Side-chain edits to a minibinder against a Nocardioides DUF1795 protein

The target is a DUF1795 domain-containing protein from Nocardioides, possibly a single domain of it: MPAGWEVHDRPAEGALLVVREPAGADPPAFRANLVVTAVPVGGLSFRDWQAGSDEILARALEDYLLVDLERLSVGGRPGGRRLAHHAGPRGEALTLEQWVTLVDGVGHTLTATVATGRYDELADLLATAAASWRPDPLGGTGAR

The starting design is a 64-residue minibinder: DDDEEDEEAFEKQKKRIREVVKELIDEADDDTDDEAKAEFGIAMLKALNEYLKVNYGIKIEDLQ

Nothing here has been tested at the bench, so the structures and the effects on binding are all computed predictions.

What is the verdict on glutamate in place of the binder's Leu63? Prediction: neutral, with binding about the same as for the template, meaning the best design so far and at present the starting one. Leu63 lies in the binder's tail and rests against the target's His8. The edited binder cannot be placed with confidence, so the glutamate's contacts are unknown and the result has no clear structural explanation. The template keeps leucine.

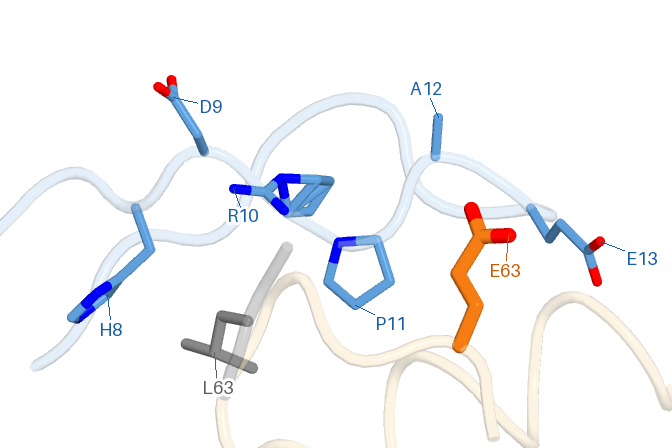
Glutamate in place of Leu63, overlaid on the template's pose near the target's His8 to Glu13, with the old side chain gray, the new one orange and target residues blue. Throughout, dashed lines are the polar contacts of just the one model drawn; the text goes by what most predictions agree on, which may be fewer bonds.

Does the binder bind better with phenylalanine in place of Tyr56? Prediction: yes, better. In the binder's second helix, Tyr56 touches the target's Pro89. Phenylalanine keeps that contact and adds Gly88 and Leu94, which suggests that a ring without a hydroxyl settles more readily into this largely nonpolar spot. Elsewhere, the binder's Phe10 meets the target's Pro89 and Arg90, and its Lys12 forms a salt bridge with the target's Glu62. This candidate becomes the template.

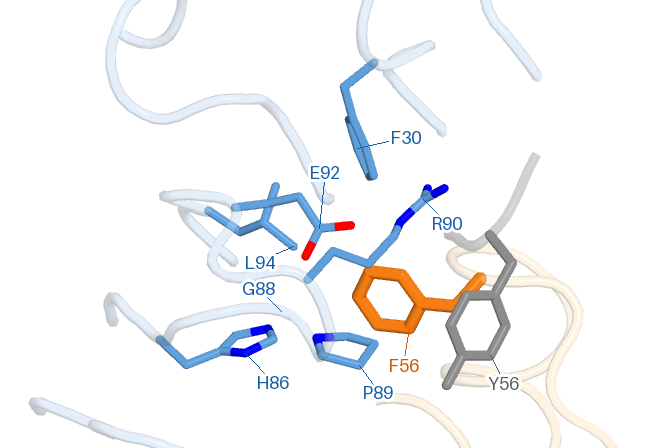
Phenylalanine in place of Tyr56, with the target's His86, Gly88, Pro89 and Leu94.

Does isoleucine in place of Leu24 improve binding? Prediction: no, binding stays about the same. In the current template, Leu24 in the first helix has no lasting contact with the target. Isoleucine reaches the target's Ile56, but the bridge from the binder's Lys12 to the target's Glu62 disappears. The gain and loss may offset each other, and the two side chains are alike in size and greasiness. Leucine stays.

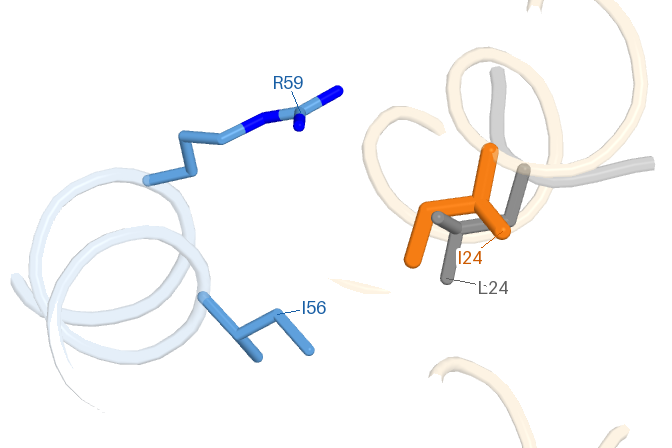
Isoleucine in place of Leu24, beside the target's Ile56 and Arg59.

In which direction does methionine in place of Ala9 push binding? Prediction: downward. Ala9, in the first helix, sits against the target's Pro89. Methionine extends to Arg90 as well, while the binder's Asp6 stops leaning on that arginine. The longer side chain may get in the way of a charged neighbour better suited to it. The edit is dropped.

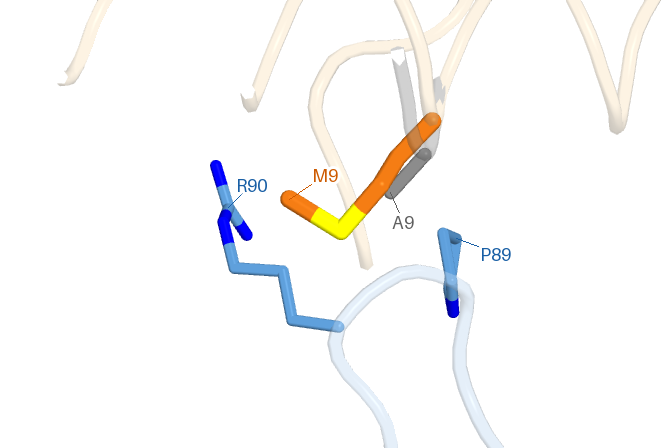
Methionine in place of Ala9, beside the target's Pro89 and Arg90.

How does arginine in place of Gln13 fare? Prediction: very favourably, with much stronger binding. Gln13, in the first helix, donates a hydrogen bond to the backbone of the target's Ala60. Arginine instead forms a salt bridge with the target's Glu62 and lies against Pro89. Its positive tip suits the acid and its long stem suits the proline ring, a likely source of the gain.

Other contacts shift too. The binder's Glu7 takes over from Asp6 in pairing with the target's Arg90, and its Ala9 leaves Pro89. Its Leu24 and Phe40 now touch the target's Arg59 and Gly42, respectively. This candidate is the new template.

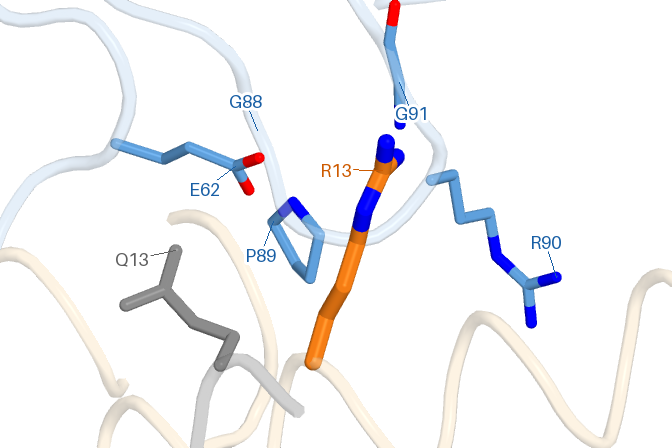
Arginine in place of Gln13, with the earlier binder overlaid on the new pose near the target's Glu62, Pro89 and Arg90.

Is binding any better with tyrosine in place of Glu7? Prediction: no, about the same. The first helix gives up the salt bridge between Glu7 and the target's Arg90, and tyrosine finds no regular partner. That bridge seems to be worth little, as is common for charge pairs exposed to water. The template is unchanged.

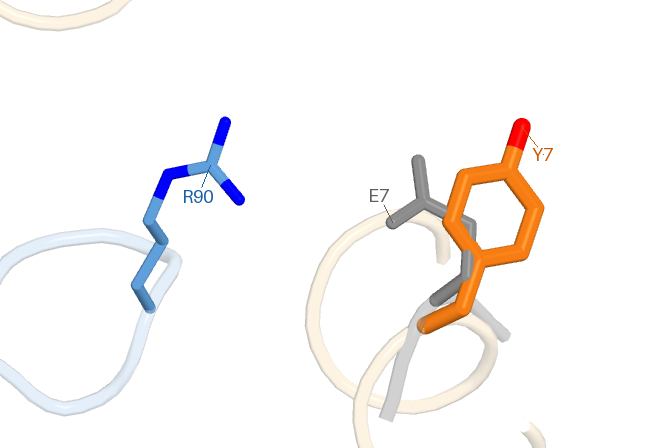
Tyrosine in place of Glu7, near the target's Arg90.

Do glutamate in place of Phe10 and asparagine in place of Lys59, made together, improve binding? Prediction: yes, binding goes up. Glu10, in the first helix, lies against the target's Pro89 and Arg90 just as phenylalanine did. Position 59, in the binder's tail, stays clear of the target with either residue, and the binder's Glu7 loses its bridge to Arg90. An acid near that arginine is chemically reasonable, but Glu10 forms no salt bridge, and the contacts do not explain the gain. Neither edit can be credited alone, and both enter the template.

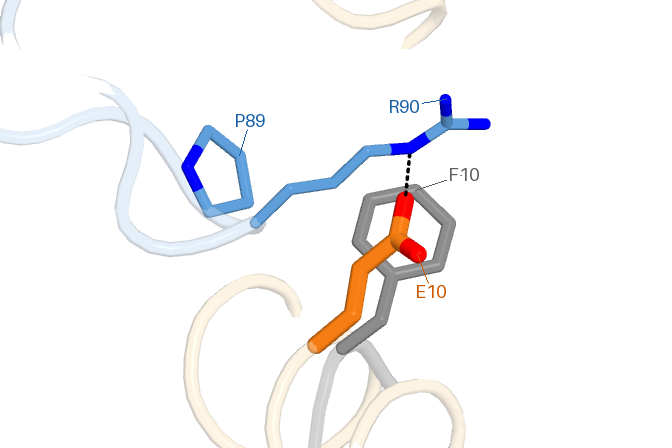
Glutamate in place of Phe10, one of the paired edits, beside the target's Pro89 and Arg90.

Which way does threonine in place of Val20 move binding? Prediction: nowhere much; it stays put. Val20, in the first helix, touches the target's Arg59 and Ala60, while threonine keeps only Arg59. The two residues have nearly the same branched shape, which probably lets this site tolerate a hydroxyl. Valine is retained.

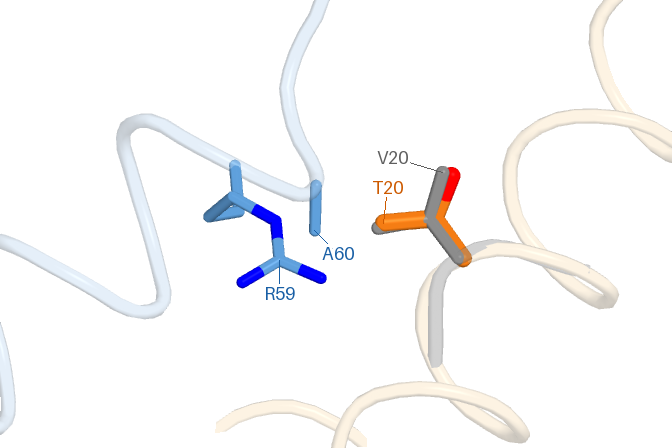
Threonine in place of Val20, beside the target's Arg59 and Ala60.

What is the verdict on glutamine in place of Phe40? Prediction: neutral, with binding essentially unchanged. From the second helix, Phe40 covers the target's Val41, Gly42 and Leu44. Glutamine still touches Val41 and Leu44 and adds a hydrogen bond to the Val41 backbone. Nearby, the binder's Ala43 shifts from the target's Pro40 to Val39, and its Met44 gains the target's Leu44. The hydrogen bond may make up for the missing ring. The template keeps phenylalanine.

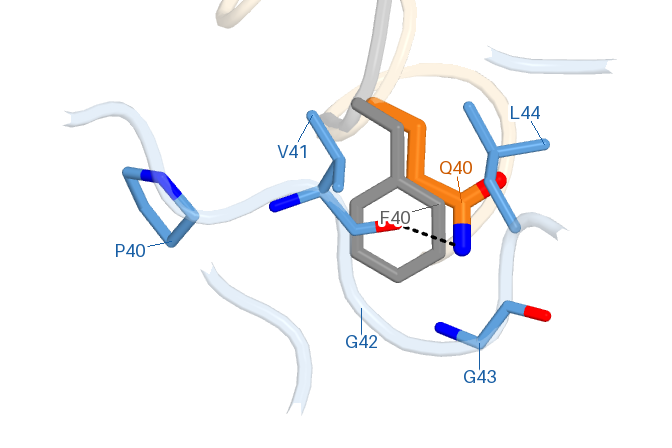
Glutamine in place of Phe40, along the target's Pro40 to Leu44.

Does the binder bind better with alanine in place of Leu48? Prediction: no, far worse. Leu48 projects from the second helix onto the target's Ile56. With alanine, the binder's position on the target becomes uncertain, so no new contacts can be described. Cutting leucine back to a methyl group plausibly leaves a gap in the hydrophobic interface, and it may also loosen the binder's own fold. Leucine remains.

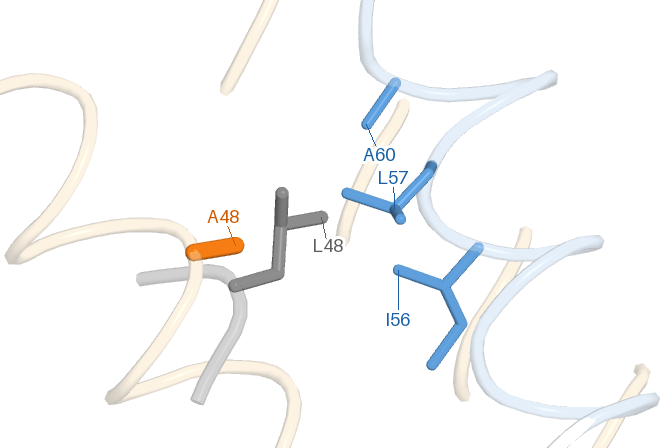
Alanine in place of Leu48, near the target's Ile56, Leu57 and Ala60.

Does asparagine in place of Leu24 strengthen binding? Prediction: no, it binds much worse. In this template, Leu24 lies against the target's Arg59. The asparagine candidate yields no reliable arrangement of the complex. A short polar amide is a poor substitute for a greasy side chain and is less comfortable in a helix, and either could contribute. The edit is set aside.

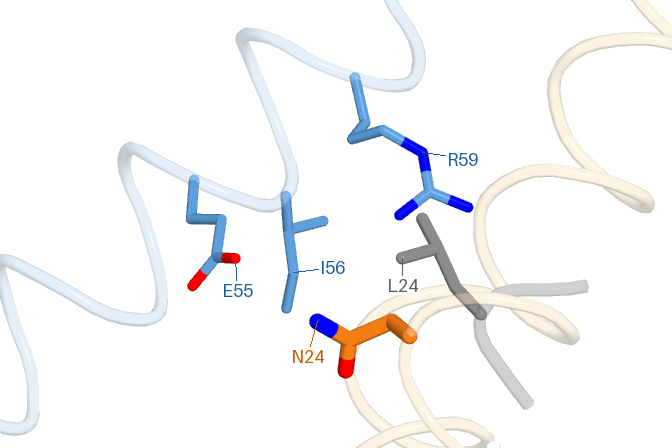
Asparagine in place of Leu24, overlaid on the template's pose near the target's Glu55, Ile56 and Arg59.

In which direction does valine in place of Leu24 push binding? Prediction: sharply downward. Where leucine touches the target's Arg59, valine meets Gly52, Glu55 and Ile56 as well, so the contacts alone do not explain the loss. A shorter side chain with more neighbours may mean that the binder has shifted into a less favourable position. The template stands.

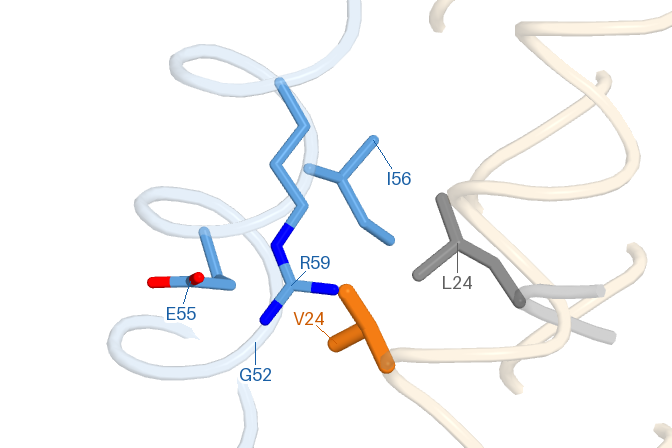
Valine in place of Leu24, with the earlier binder overlaid on the new pose near the target's Gly52, Glu55, Ile56 and Arg59.

How does methionine in place of Arg13 fare? Prediction: very unfavourably, with much weaker binding. In the template, Arg13 bridges to the target's Glu62, lies against Pro89 and hydrogen-bonds to that proline's backbone. Methionine preserves only the nonpolar contact. The binder's Glu10, Val20 and Leu24 also lose their contacts with the target's Pro89, Ala60 and Arg59, respectively.

In exchange, the binder's Ala9 returns to Pro89, and its Asp6 and Lys12 pair with the target's Arg90 and Glu62. These apparently cannot replace a charged, hydrogen-bonding tip at position 13. Arginine is kept.

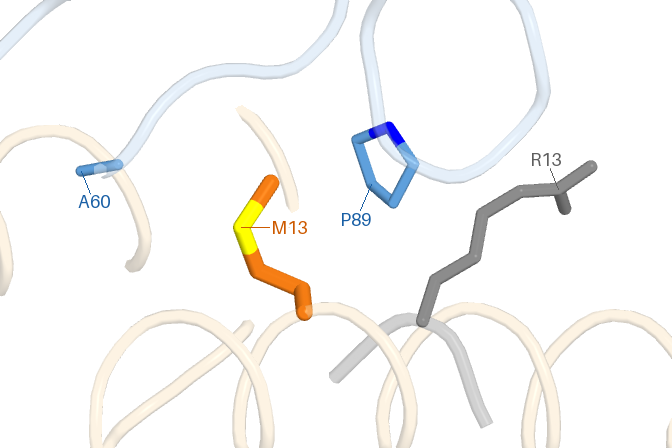
Methionine in place of Arg13, with the earlier binder overlaid on the new pose near the target's Ala60 and Pro89.

Is binding better with tryptophan in place of Glu23? Prediction: no, far worse. Glu23, in the first helix, forms a salt bridge with the target's Arg59. Tryptophan spreads over Glu55, Ile56 and Arg59 but has no charge to offer. The binder's Glu27 loses its own bridge to Arg59, its Leu24 moves from Arg59 to Ile56, and its Glu10 leaves Pro89, although its Arg16 gains the target's Ala60 and Glu62. The bulky ring probably disrupts the acidic cluster around Arg59. Glutamate stays.

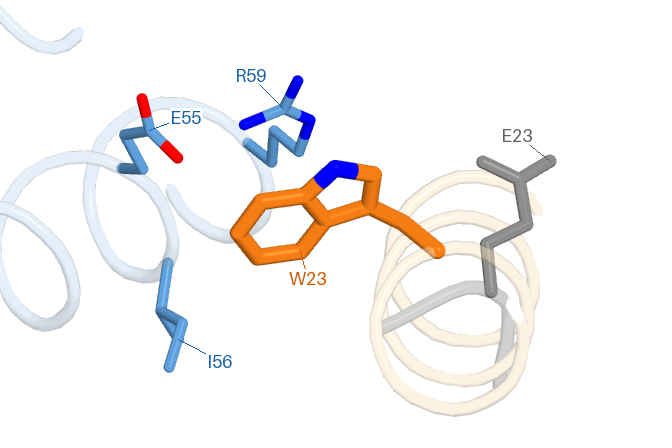
Tryptophan in place of Glu23, with the earlier binder overlaid on the new pose near the target's Glu55, Ile56 and Arg59.

Does tyrosine in place of Arg13 improve binding? Prediction: no, binding falls steeply. Tyrosine rests on the target's Pro89 but loses both the Glu62 salt bridge and the backbone hydrogen bond. The binder's Asp6 pairs with the target's Arg90, and its Glu10 leaves Pro89. Its Phe40 trades the target's Gly42 for Trp49, which its Met44 no longer touches. Glutamine, methionine and tyrosine all fall well short of arginine in the predictions, suggesting that this position needs positive charge along with reach. The edit is not adopted.

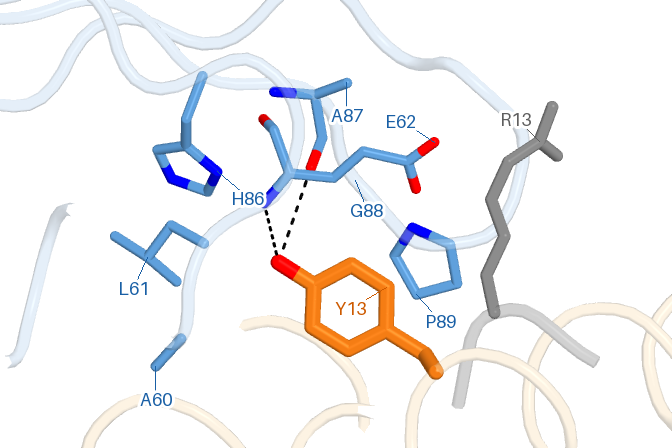
Tyrosine in place of Arg13, near the target's Ala60, Glu62 and Pro89.

Which way does phenylalanine in place of Leu24 move binding? Prediction: a long way down. The ring keeps leucine's contact with the target's Arg59 and adds Glu55 and Ile56. As with valine, touching more of the target brings no predicted benefit. A broad, rigid ring may fit poorly here even though it is hydrophobic. Leucine is retained.

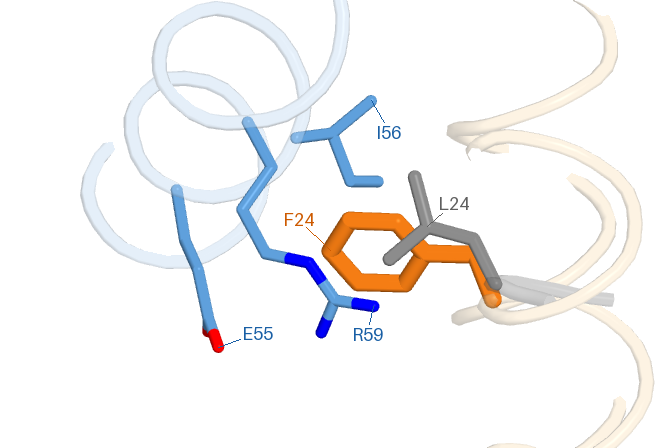
Phenylalanine in place of Leu24, beside the target's Glu55, Ile56 and Arg59.

What is the verdict on glutamate in place of Leu24? Prediction: strongly unfavourable, with much weaker binding. Glutamate stays against the target's Arg59 and even forms a salt bridge with it. In the second helix, the binder's Ala47 replaces Glu50 against the target's Thr37, and its Met44 loses the target's Gly52. With the binder's Glu23 and Glu27 close by, another acid may crowd negative charge while removing useful nonpolar bulk. Taken together, the edits here point to an aliphatic side chain of leucine's size. The template is unchanged.

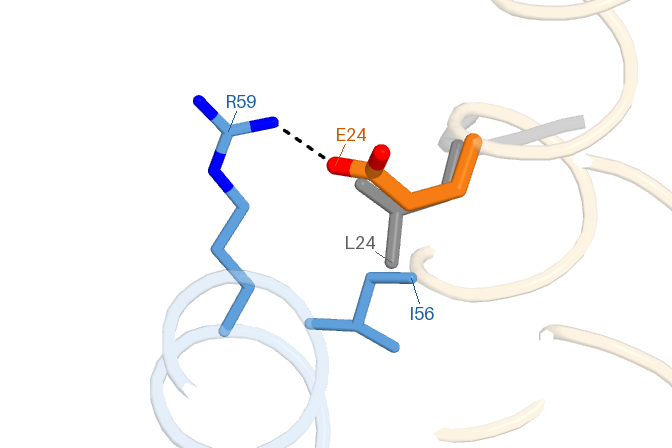
Glutamate in place of Leu24, beside the target's Ile56 and Arg59.

Does the binder bind better with glycine in place of Asn49 and serine in place of Glu61? Prediction: no, worse. Neither Asn49, in the second helix, nor Glu61, in the tail, holds a lasting contact with the target. Glycine makes none either, and serine only grazes the target's Glu13, so the contacts leave the loss unexplained. Glycine tends to destabilize helices, but the effects of the two edits cannot be separated. Neither is carried forward.

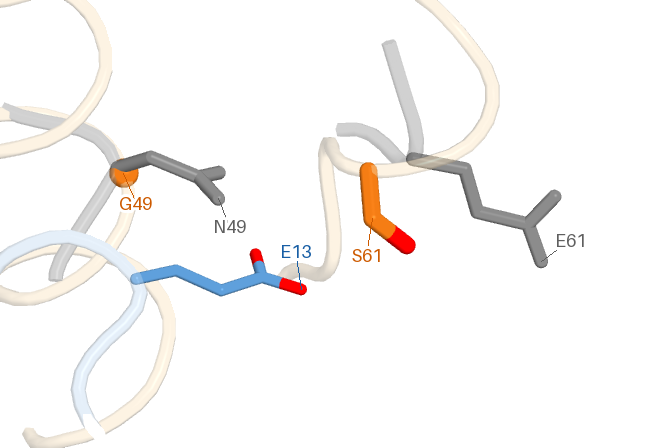
The candidate with glycine in place of Asn49 and serine in place of Glu61, shown near the target's Glu13.

The best design overall carries glutamate in place of Phe10, arginine in place of Gln13, phenylalanine in place of Tyr56 and asparagine in place of Lys59. It is predicted to bind far better than the starting design, and its interface is modelled with confidence: DDDEEDEEAEEKRKKRIREVVKELIDEADDDTDDEAKAEFGIAMLKALNEYLKVNFGINIEDLQ

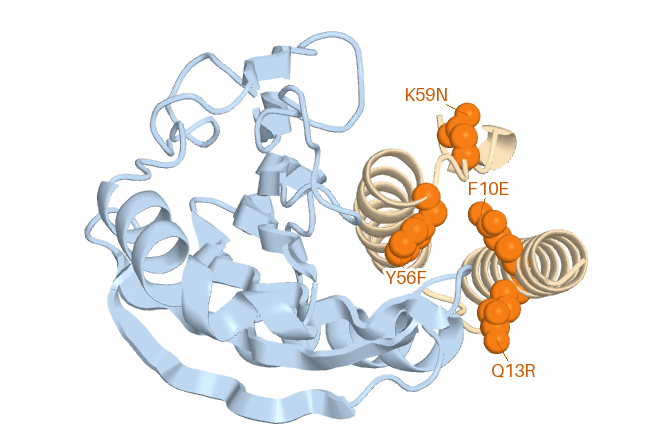
The whole final complex, with the target pale blue, the binder pale orange and the side chains that differ from the start as orange spheres.

Along the binder's first helix, the predictions favor well-placed charges. Arginine at 13 links the target's Glu62 and Pro89, while Glu23 and Glu27 pair with the target's Arg59. Beside them, position 24 is best left as leucine; only isoleucine, tried on an earlier template, matches it. Glutamate at 10 and asparagine at 59 are supported only as a pair.

Along the second helix, the predictions favor a mainly hydrophobic face. The binder's Leu48 and Leu45 cover the target's Ile56, its Met44 meets Trp49, and phenylalanine at 56 fits against His86, Gly88, Pro89 and Leu94. The binder's Tyr51 hydrogen-bonds to the target's His86, and its Asn55 to Asn33 and Thr113, though no candidate tests either residue. Positions 7, 20 and 40 tolerate the substitutions tried, as does 63, with less structural certainty.

The predictions argue against an uncharged residue at 13, tryptophan at 23, methionine at 9, alanine at 48, and a smaller, aromatic or polar side chain at 24. For this target, they favor side chains that match the local shape and charge over those that merely touch more of the surface.